Biochemist: The target is small ribosomal subunit protein bS20 from Xanthomonadaceae: MANIKSAKKRVKQTVVRNERNTAQRSMLRTAVKKVIKALSIKDIAGAETAFAVAQPILDRFSSRGLIHKNKAARHKSRLTARIKALKTA

The starting minibinder is: SEARRRRLEAEADRLFDAIYRLFARIIRAFKRDRDSPEGERLIRRLKRAIARLDEVAEALDALQ

Predicted starting complex, target first:
Amino acid sequence: MANIKSAKKRVKQTVVRNERNTAQRSMLRTAVKKVIKALSIKDIAGAETAFAVAQPILDRFSSRGLIHKNKAARHKSRLTARIKALKTA
Amino acid sequence: SEARRRRLEAEADRLFDAIYRLFARIIRAFKRDRDSPEGERLIRRLKRAIARLDEVAEALDALQ
Repeated sequence: MANIKSAKKRVKQTVVRNERNTAQRSMLRTAVKKVIKALSIKDIAGAETAFAVAQPILDRFSSRGLIHKNKAARHKSRLTARIKALKTA
Repeated sequence: SEARRRRLEAEADRLFDAIYRLFARIIRAFKRDRDSPEGERLIRRLKRAIARLDEVAEALDALQ
């Protein structure tokens, strides 16, 4: 078992990643509930406030945070990644 | 298992992007019309995307 130490490290890293993602997903679910609640009583300003809480969570998980505001920029990023993949292949 | 993990992580990224866009569309729809039928449809889509994200997260947890 020459790699017991490496296996322990990978398991620990996976657990830490899952715990962080679990906490952020719970925060996102709470923010979504607040947005939906605000919209159900027609409180658009309240919905915008609740969405502002969710936005940094969404930005952190998006690999293309700049793209979420601009569809054209998202398309360009996809093409750039495809071109880079072709060059390194 | 590694390929499945990468596929699930990519789906989670796409779901986060979709959720963000749905929020923006929902807010715009209700700003235009407080009783927007499109806004209500988009809320149902948002709820489904959140449920799928939970499924993806459970699948990732199962992979450890």

Structural biologist: The structures and binding outcomes here are all predictions, with no affinity measurements behind them.

Biochemist: What does I27N do in the binder's first helix?

Structural biologist: I27 rests against target E48 and F51. The change is predicted to impair binding. No reliable pose emerges, but a polar amide is probably a poor substitute for a hydrophobic side chain beside the F51 ring.

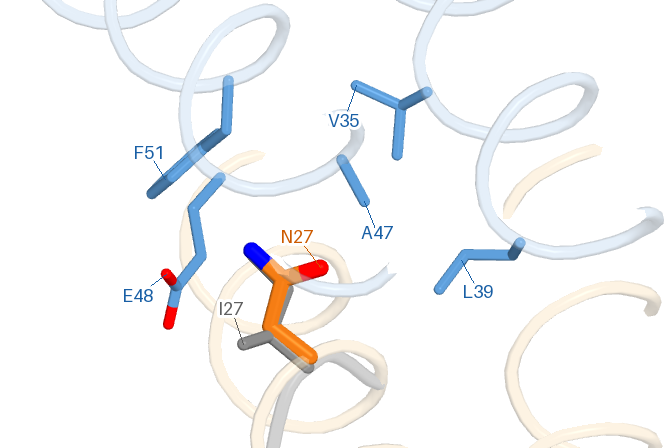
I27N overlaid on the baseline pose, with the old side chain gray, the new one orange and target residues, including E48 and F51, blue. Each close-up shows one of several predicted models, with close polar atoms joined by dashes; only those that persist from model to model count as bonds in the text.

Biochemist: And D17Y, in the same helix?

Structural biologist: D17 has no stable target contact. Computed binding stays about level, and tyrosine finds no lasting partner either.

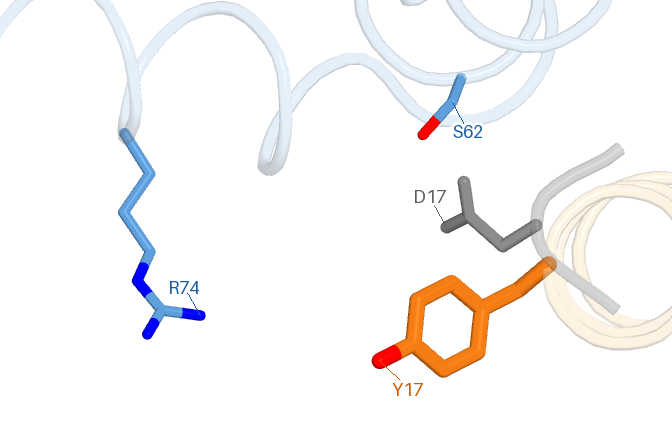
D17Y with target S62 and R74.

Biochemist: What about F30K, late in that helix?

Structural biologist: F30 leans on target L39. The modelled interaction gets weaker. The variant cannot be placed confidently, so there are no contacts to explain why.

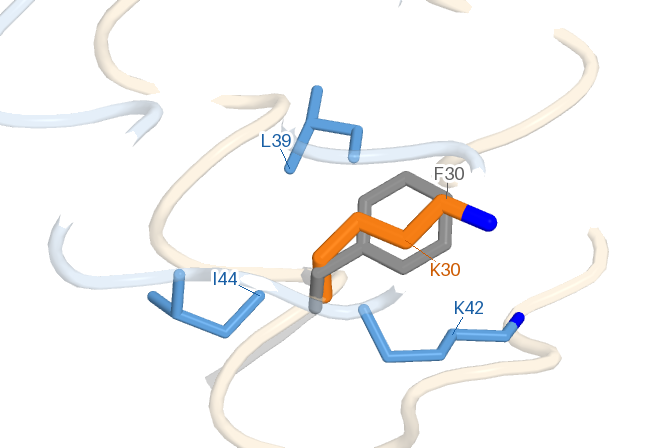
F30K overlaid on the baseline pose, with target L39, K42 and I44.

Biochemist: How does F30R compare?

Structural biologist: It replaces the same ring beside target L39, and predicted binding is about unchanged. Arginine lies against target I44 and K42, despite K42's like charge, while binder Y20, R34 and I43 lose contacts. Positive charge alone therefore seems not to explain the lysine result.

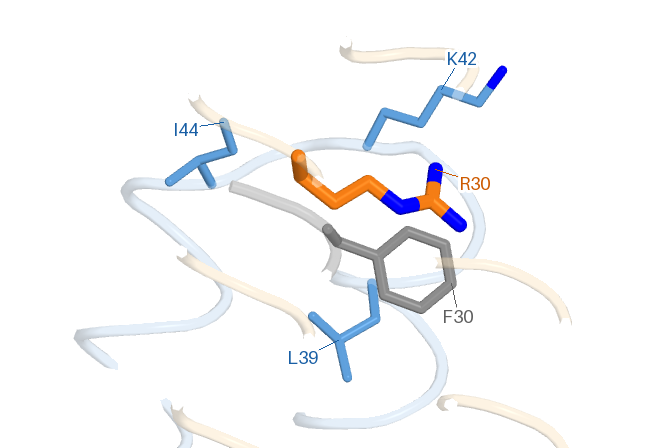
F30R with target L39, K42 and I44.

Biochemist: What happens with D35W, in the binder's loop?

Structural biologist: D35 forms a salt bridge with target K42. The predicted effect is neutral. The pose shifts and tryptophan packs against that lysine, perhaps compensating for the lost charge pair.

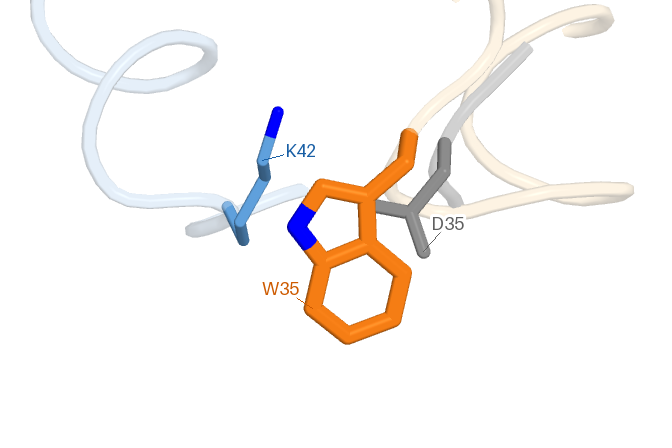
D35W with target K42.

Biochemist: And next door, R34L?

Structural biologist: R34 touches target K42 and makes a backbone hydrogen bond to it. Computed binding hardly moves. In a shifted pose, leucine meets target K42 and I44 without that bond, suggesting it is dispensable.

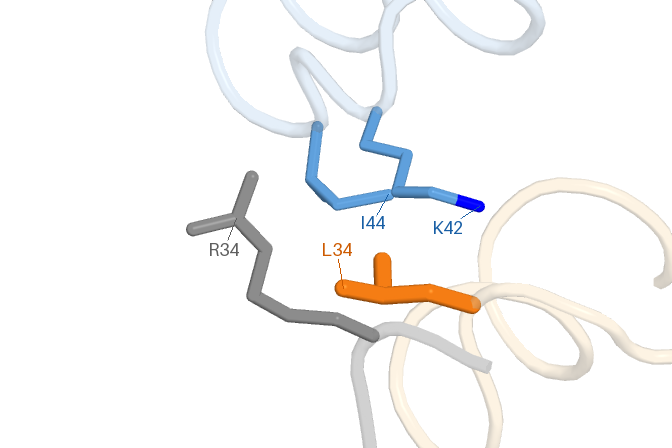
R34L with target K42 and I44.

Biochemist: Back in the first helix, what does D17E do?

Structural biologist: D17 lacks a steady partner, and the modelled interaction stays much the same. The pose moves, but the longer acid only grazes target I67.

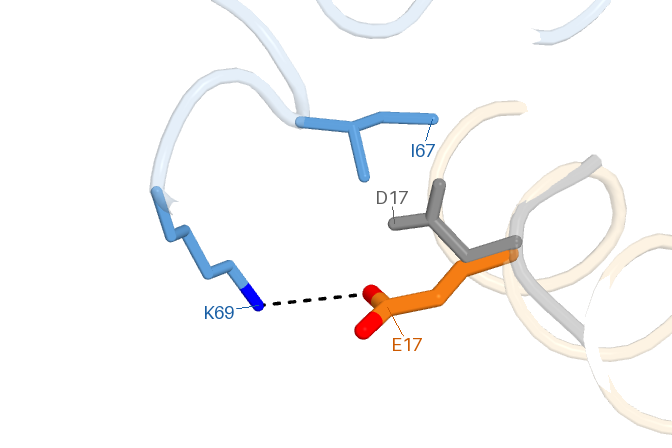
D17E with target I67 and K69, the old binder overlaid on the new pose.

Biochemist: What about R34Q?

Structural biologist: The loop arginine again starts against target K42. Predicted binding is similar. Glutamine keeps both the packing and the backbone hydrogen bond in a shifted pose, so neither appears to need arginine's charge.

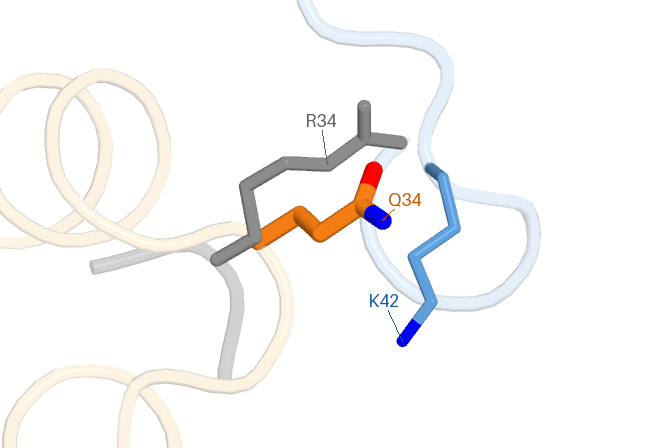
R34Q with target K42.

Biochemist: How does I50W fare in the second helix?

Structural biologist: I50 sits on target L28 and V32. Computed binding holds about level. Tryptophan keeps both and reaches target R29, but binder I43 and L46 lose their contacts with target I36 and V32. The gains and losses may cancel.

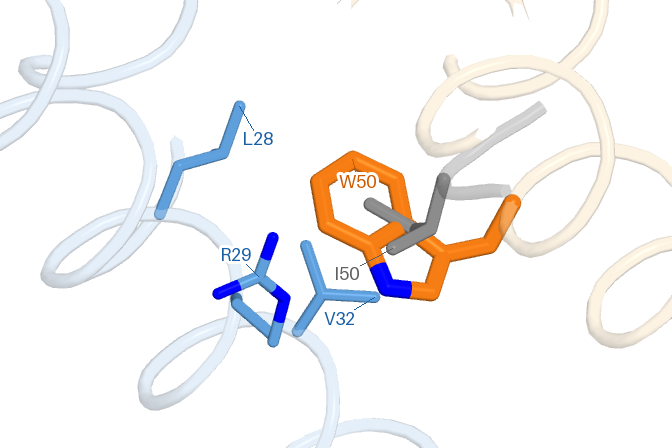
I50W with target L28, R29 and V32.

Biochemist: And R34A?

Structural biologist: This trims the loop side chain lying against target K42. The predicted effect is again neutral. Alanine still touches K42 as the pose adjusts, so length seems to matter little here.

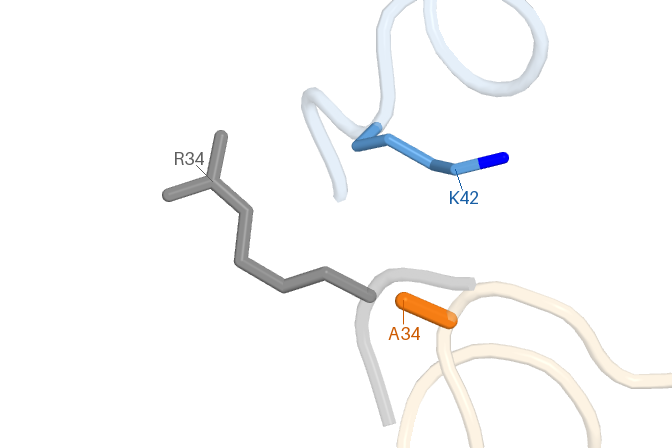
R34A with target K42.

Biochemist: What does D61S do, near the second helix's end?

Structural biologist: D61 only brushes target N18 and R25. Modelled binding is essentially unchanged. The pose shifts and serine has no steady partner, but there is probably little to lose.

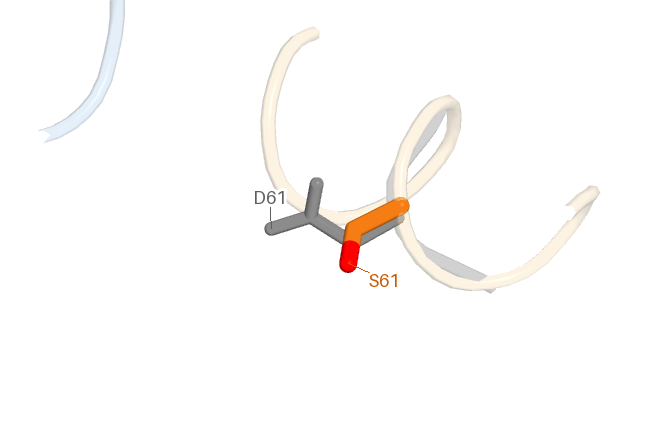
D61S with the old binder overlaid on the new pose and no target residue close enough to draw.

Biochemist: And Y20M, in the first helix?

Structural biologist: Y20 nestles against target F51, Q55 and L58. Computed binding stays about where it is. Methionine keeps those partners in a shifted pose, suggesting that a flexible hydrophobic chain can stand in for the ring. The starting design remains the baseline.

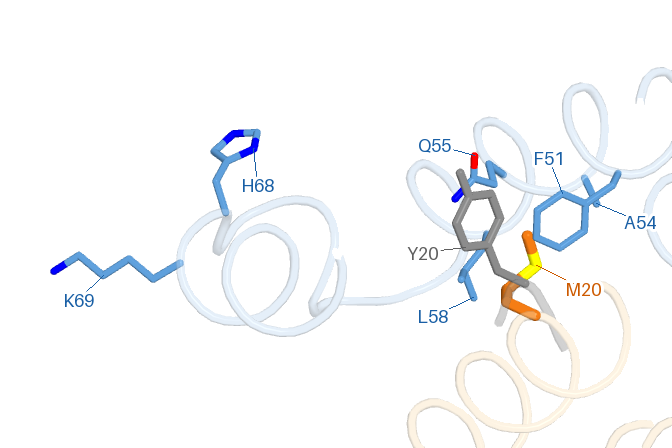
Y20M with target residues including F51, Q55 and L58.

Biochemist: What about K31R, at the end of that helix?

Structural biologist: K31 touches target I44 and forms a salt bridge with target E48. The change is predicted to improve binding, and this variant becomes the baseline. Arginine itself only skims target L86. However, the pose shifts, bringing binder F23 against target L39 and A47, and binder I27 against target I44, while binder D35 and L46 lose contacts. The benefit may come from this rearranged hydrophobic packing.

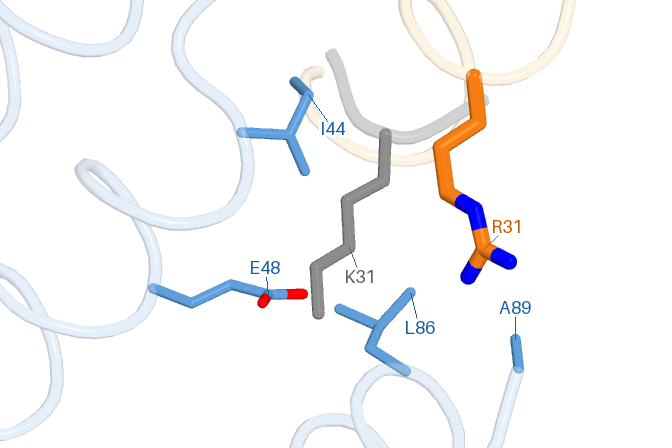
K31R with target I44, E48, L86 and A89.

Biochemist: On that baseline, what does I50F do?

Structural biologist: In this pose, I50 in the second helix touches just target V32. Computed binding goes up sharply, and the change is carried forward. Phenylalanine has the same partner, so the contacts do not explain the size of the gain. Its flat ring may cover the valine better than isoleucine does, without tryptophan's bulk, though the tryptophan variant belongs to a different baseline.

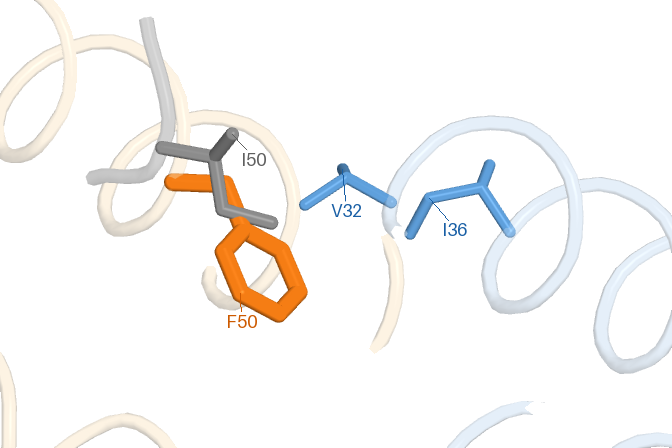
I50F with target V32 and I36.

Biochemist: And F16I, in the first helix?

Structural biologist: F16 now lies against target L58 and I67. The modelled interaction gets stronger, so this change joins the baseline. Isoleucine contacts target L58, F61 and S62, and in the shifted pose binder D13 forms hydrogen bonds with target S62 and S63, including the S63 backbone. The smaller side chain probably lets the helix settle where those bonds can form.

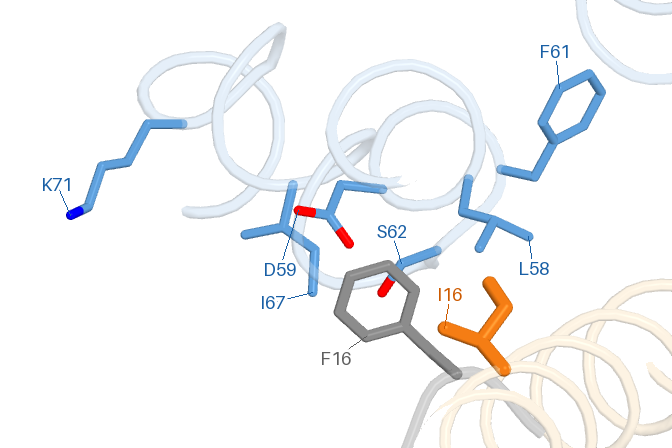
F16I with target residues including L58, F61, S62 and I67.

Biochemist: What does I16W do at that position?

Structural biologist: I16 fits against target L58, F61 and S62. The predicted effect is strongly negative, and the baseline keeps isoleucine. Tryptophan retains only L58. With phenylalanine also ranking below isoleucine, this patch seems to suit a compact, branched side chain better than an aromatic ring.

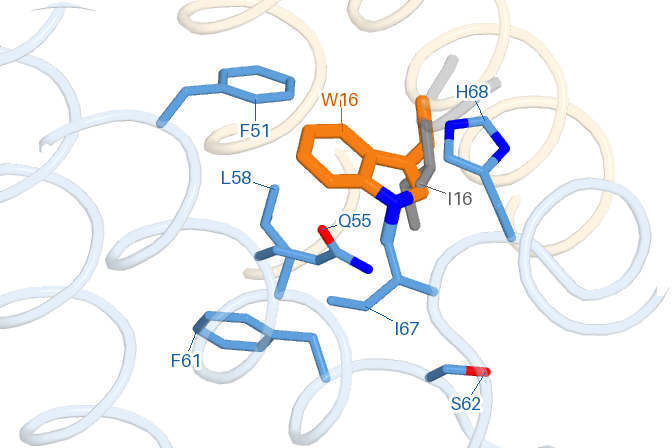
I16W with target residues including L58, F61 and S62.

Biochemist: Which design comes out best overall?

Structural biologist: The F16I/K31R/I50F variant, which is predicted to bind far better than the start and has a confidently modelled interface: SEARRRRLEAEADRLIDAIYRLFARIIRAFRRDRDSPEGERLIRRLKRAFARLDEVAEALDALQ

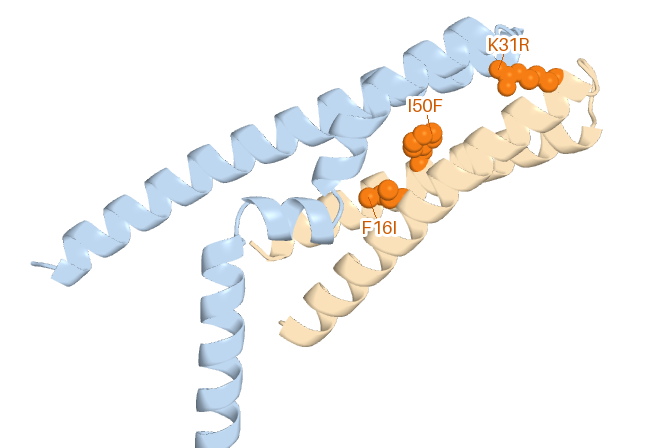
The final complex, with the target pale blue, the binder pale orange and the side chains that differ from the start as orange spheres.

Biochemist: So what does this target want from a binder?

Structural biologist: The predictions favor a hydrophobic face spread over two helices, with side chain size matched to each patch. On the binder's first helix, compact I16 meets target L58 and F61, while I19, Y20 and F23 gather around target F51, and I27 covers target I44. On the second, aromatic F50 sits on target V32, with binder I43 and L46 against target L39 and I36.

Polar contacts border this core. Binder D13 hydrogen-bonds to target S62 and S63, and binder E40, D54 and D61 pair with target K42, R29 and R25, respectively. Arginine is favored over lysine at binder position 31, and in the final model it touches target I44 and forms a salt bridge with E48. The individual worth of these bonds is uncertain.

On the starting baseline, binder positions 17, 34, 35 and 61 tolerate the substitutions tried, and position 20 accepts methionine, all without predicted gain. The predictions argue against asparagine at binder position 27, lysine at 30 and bulky rings at 16, especially tryptophan.